# Side-chain replacements in a nanobody against a DUF2867 domain-containing protein

Target, a DUF2867 domain-containing protein from Actinomycetota: MEQLSYIDEHVIRIDAPPSRVWDGLRHYVDGFLRSAEHNALGFLLGARPRAGFAIGGVDPEMQLTLTGQHRFSRYELVFELAEARDGGTQLRAQTYADFPGLRGRIYRALVIGTRGHVVATNHILHSVKRQIVGKH

Starting nanobody binder, numbered sequentially along the chain: DVQLVESGGGVVQPGGSLRLSCVASGYTISTASEGWYRQAPGKEREKVAHIFRSGVAAYADSAKGRFTISRDESKNTVYLQMNSLRPEDTAAYYCRAFIPSVDSAYWGQGTLVTVSS

All structures and binding outcomes described here were predicted by computation, and none was measured.

Mutant 1. The first replacement examined was D to N at binder position 103, in CDR3. D103 lay against target G57 and hydrogen-bonded to the backbone of V58. Predicted binding was enhanced, and this mutant became the parent. N103 kept both contacts, although binder R53 and P100 each lost one. Shedding a negative charge near target D59 may have helped.

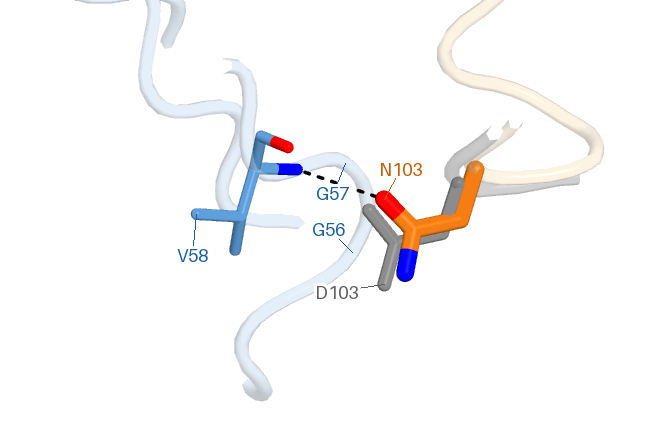
D to N at position 103, with the old side chain gray, the new one orange and target G56, G57 and V58 blue. Each close-up shows one of several predicted models, with close polar atoms joined by dashes; the text follows the consensus of the predictions, so the two can differ.

Mutant 2. R53, in the binder's CDR2, formed a salt bridge with target E76 and rested on Y96. Replacing R with L seemed to diminish predicted affinity sharply, so the parent stayed. No reliable binding arrangement emerged, plausibly because leucine has neither the reach nor the charge to pair with E76.

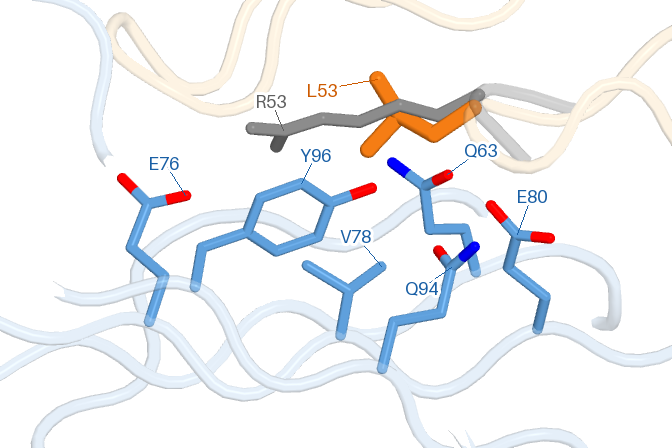
R to L at position 53, with target E76, E80 and Y96.

Mutant 3. S to E at position 101 altered a CDR3 residue that touched target M1. The predicted outcome was essentially no change in affinity, and serine was retained. E101 touched the same methionine, and its charge apparently found no partner.

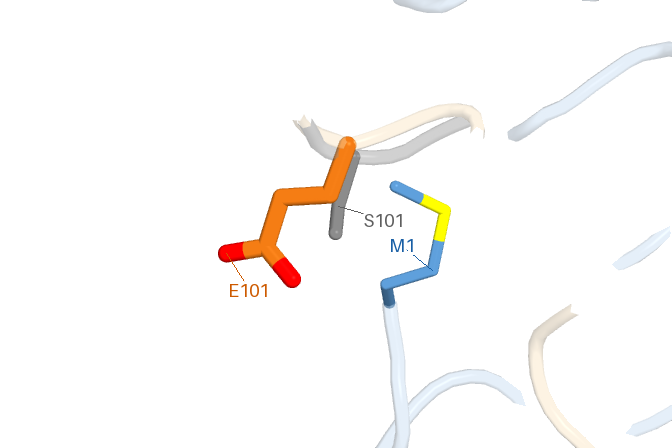
S to E at position 101, with target M1.

Mutant 4. Next examined was N to F at position 103, where the parent's asparagine met target G57 and hydrogen-bonded to the V58 backbone. Modelled binding was greatly diminished, and N103 stayed. The ring spread across target I55 through V58, but the hydrogen bond vanished and the binder shifted. This strand probably suits a compact polar group better than a bulky ring.

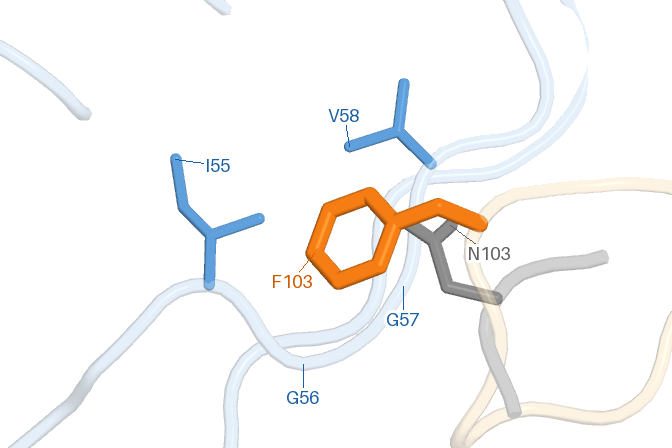
N to F at position 103, with target I55, G56, G57 and V58.

Mutant 5. F52, in CDR2, sat against target E80 and A82. Replacing F with L appeared to cut predicted affinity severely, and the mutant was dropped. It could not be placed on the target with confidence. Leucine is also hydrophobic, so the ring's breadth and flatness may have been what mattered.

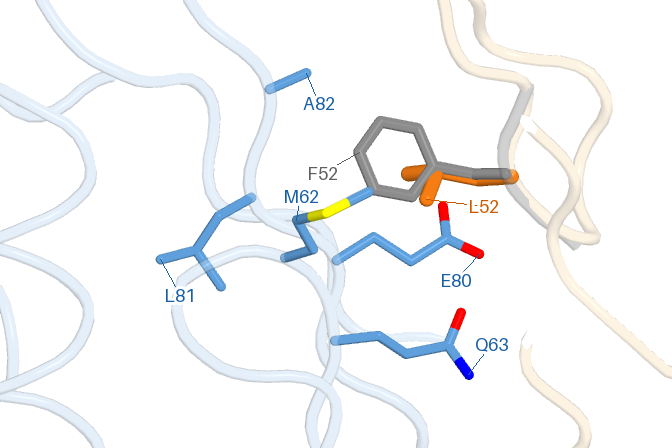
F to L at position 52 in superposed models, with target M62, E80 and A82.

Mutant 6. F to V at position 98 changed a CDR3 residue that covered target G57, V58 and D59. The prediction was a large loss of affinity, so F98 remained. Valine reached only D59. Binder S33 gained a hydrogen bond to target Q63, but binder F52, V56 and N103 each lost a contact, suggesting that the ring helped seat the whole interface.

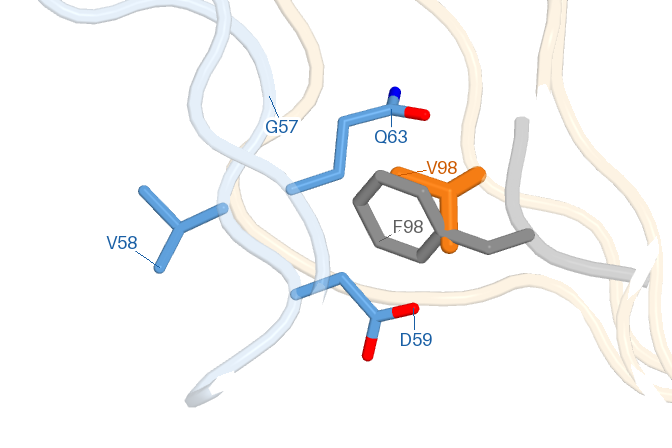
F to V at position 98, with target G57, V58, D59 and Q63.

Mutant 7. A to D was examined at binder position 58, a CDR2 site with no consistent target contact. Computed binding was enhanced, making this the new parent. The aspartate leaned on target A82 and hydrogen-bonded to the backbone of E83. These additions presumably outweighed any repulsion from having both binder D58 and D61 near the acidic E83.

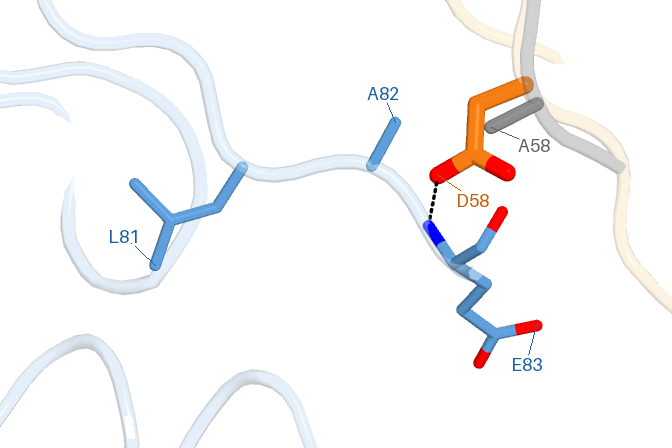
A to D at position 58, with target L81, A82 and E83.

Mutant 8. S54, in CDR2, made two hydrogen bonds with target E80, one involving backbone. Replacing S with T seemed to diminish predicted affinity, and the parent was kept. Threonine lost both bonds and only grazed target Q94 and Y96, while binder F52 left target A82. It probably offered too little in return for what it gave up.

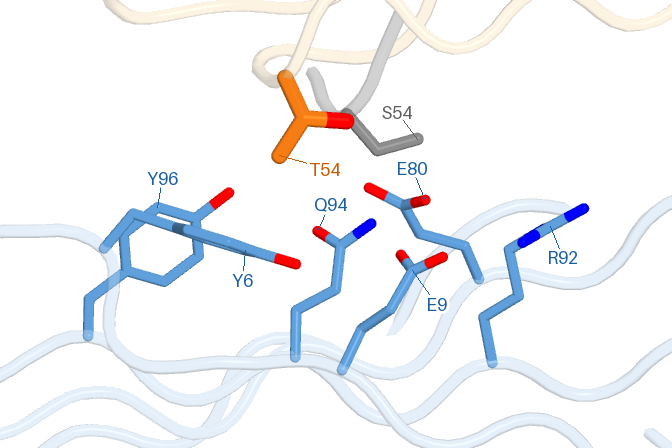
S to T at position 54, with target E80, Q94 and Y96.

Mutant 9. S to R at position 54 replaced the same serine that bonded to target E80. The predicted outcome was a gain of affinity, and this mutant became the parent. The E80 bonds and the contact of binder F52 with A82 again disappeared, but arginine lay against target Y6, Q94 and Y96. Its length and flat, charged tip likely suited these aromatic and polar side chains enough to compensate.

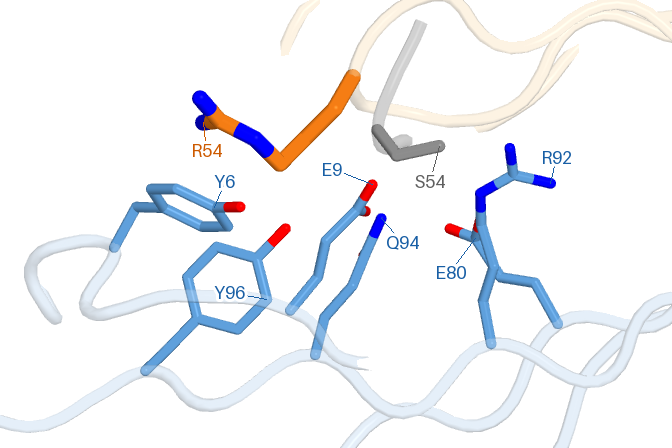
S to R at position 54, with target Y6, E80, Q94 and Y96.

Mutant 10. Here R to N was examined at position 96, in CDR3, where arginine formed a salt bridge with target D59. Predicted binding was strongly diminished, and R96 was kept. The binder adopted a different orientation, with N96 hydrogen-bonded to target R92. The original charge pair had probably helped hold it in place.

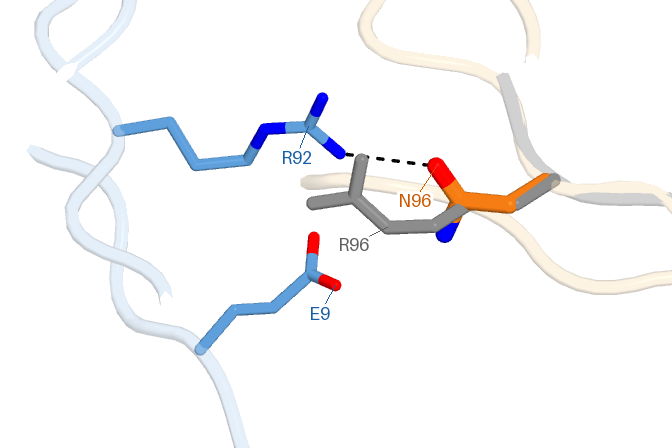
R to N at position 96 in superposed models, with target E9 and R92.

Mutant 11. Replacing F with Y at position 98, the ring over target G57, V58 and D59, appeared to leave predicted affinity intact. The parent was unchanged. Tyrosine contacted V58, D59 and Q63 and hydrogen-bonded to the V58 backbone, without net benefit. Taken with the valine result, this suggested that the site needed an aromatic ring, with the hydroxyl optional.

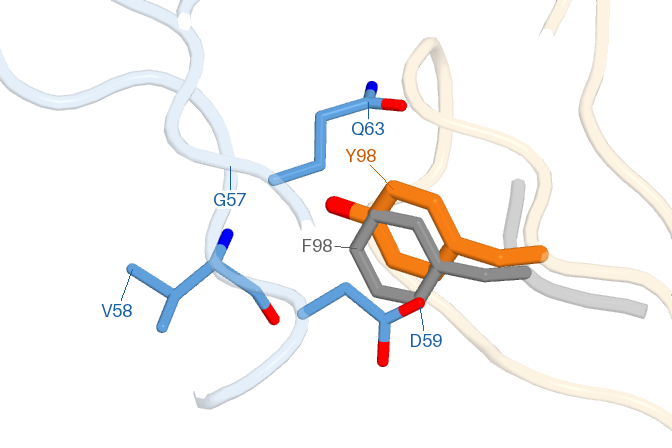
F to Y at position 98, with target G57, V58, D59 and Q63.

Mutant 12. T to Y at position 31 enlarged a CDR1 residue that had no regular target contact in the parent. The computed outcome was little change in affinity, and threonine stayed. Tyrosine reached target Q3, but this contact near the chain's end apparently added little.

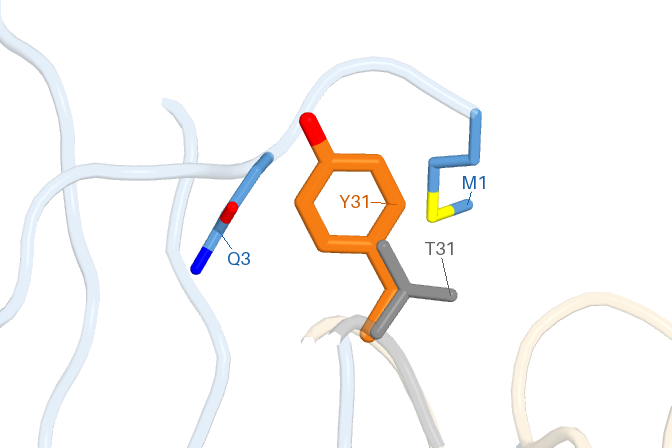
T to Y at position 31, with target M1 and Q3.

Mutant 13. V to L was examined at binder position 56, which rested on target R92 from CDR2. Modelled binding was about the same, so valine was retained. Leucine rested on R92 too, suggesting that either aliphatic side chain could serve.

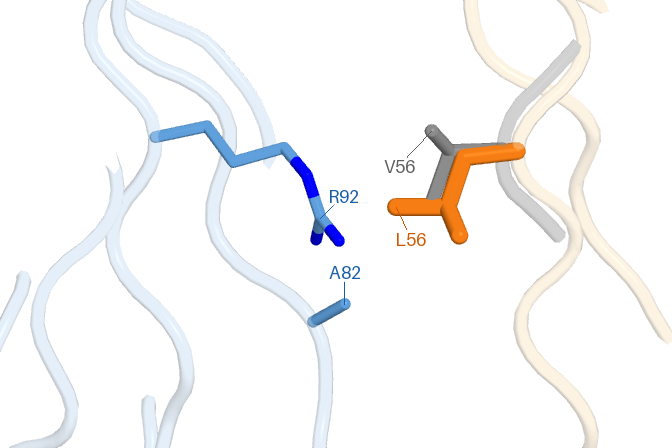
V to L at position 56, with target A82 and R92.

Mutant 14. S33, in CDR1, only brushed target Q63. Replacing S with A seemed to leave predicted affinity intact, and the replacement was not adopted. Alanine made equally faint contact, so the hydroxyl was probably contributing little.

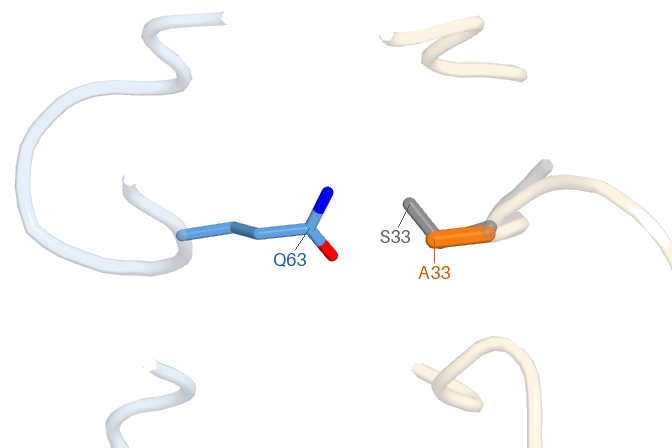
S to A at position 33, with target Q63.

Mutant 15. H to L at position 50 changed a CDR2 residue lying against target M62. The prediction was no appreciable change in affinity, and histidine remained. Leucine preserved the contact, which likely depended on nonpolar touch more than on histidine's polar atoms.

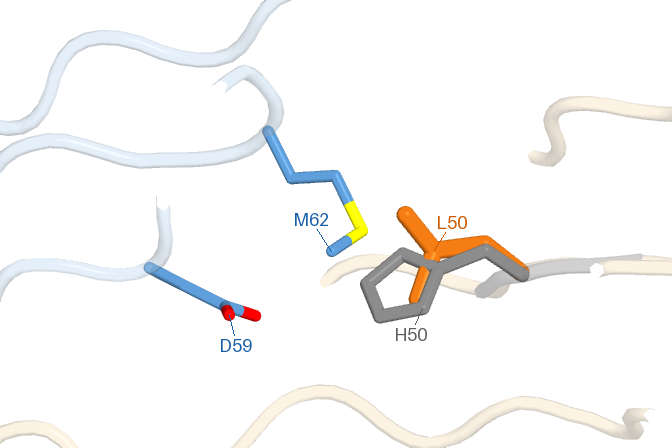
H to L at position 50, with target D59 and M62.

Mutant 16. R to F was examined at position 54, where the parent's arginine met target Y6, Q94 and Y96. Predicted binding was drastically diminished, and R54 stayed. No dependable model of the complex resulted. Despite the nearby tyrosines, a rigid nonpolar ring may fit poorly where the flexible arginine and small, polar serine were both accommodated.

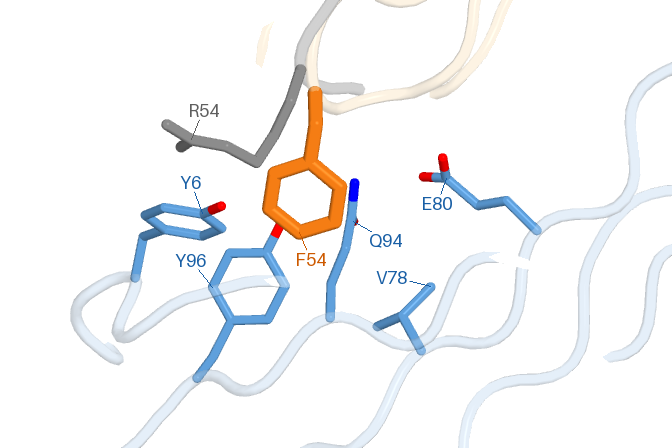
R to F at position 54 in superposed models, with target Y6, E80, Q94 and Y96.

Mutant 17. P100, in CDR3, lightly touched target G57, Q63 and T65. Replacing P with R appeared to leave predicted affinity intact, and proline was kept. R100 contacted target T65 and V78 and formed a salt bridge with E76, while binder F52 gained target L81. However, binder R53 lost its own bridge to E76, and R54 lost target Q94 and Y96. The gains and losses probably cancelled.

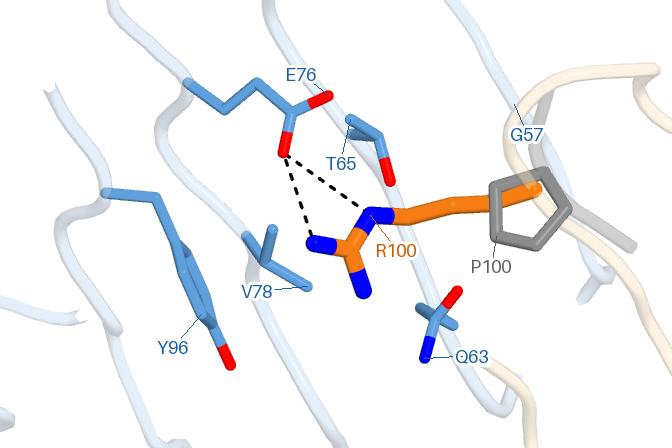
P to R at position 100, with target T65, E76, V78 and Y96.

The best design overall was mutant 9, carrying D to N at position 103, A to D at position 58 and S to R at position 54. Its predicted binding was far better than the starting nanobody's, although the modelled interface earned only moderate confidence.

Final sequence: DVQLVESGGGVVQPGGSLRLSCVASGYTISTASEGWYRQAPGKEREKVAHIFRRGVADYADSAKGRFTISRDESKNTVYLQMNSLRPEDTAAYYCRAFIPSVNSAYWGQGTLVTVSS

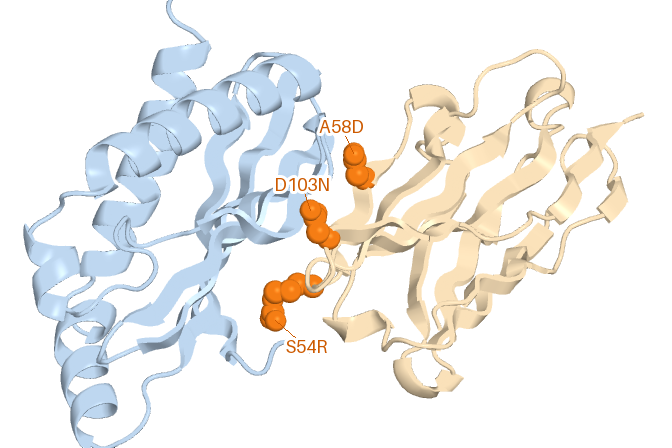
The final complex, with the target pale blue, the binder pale orange and the side chains that differ from the start as orange spheres.

Against this target's strands, the predictions favored two binder arginines paired with acids: R53 with target E76, and R96 with target D59. They also favored two binder rings: F52 against target M62 and E80, and F or Y at position 98 over target V58 and D59. Binder N103 and D58 supplied compact polar groups that bonded to the target backbone at V58 and E83, while binder R54 provided a long, charged side chain reaching target Y6, Q94 and Y96. Binder positions 31, 33, 50, 56, 100 and 101 each tolerated the one alternative tried.

The predictions disfavored swapping the paired arginines for shorter neutral residues, shrinking either ring to an aliphatic side chain, phenylalanine at binder position 54 or 103, and threonine at 54. A second arginine aimed at target E76 brought no predicted gain, as it only took over the existing salt bridge.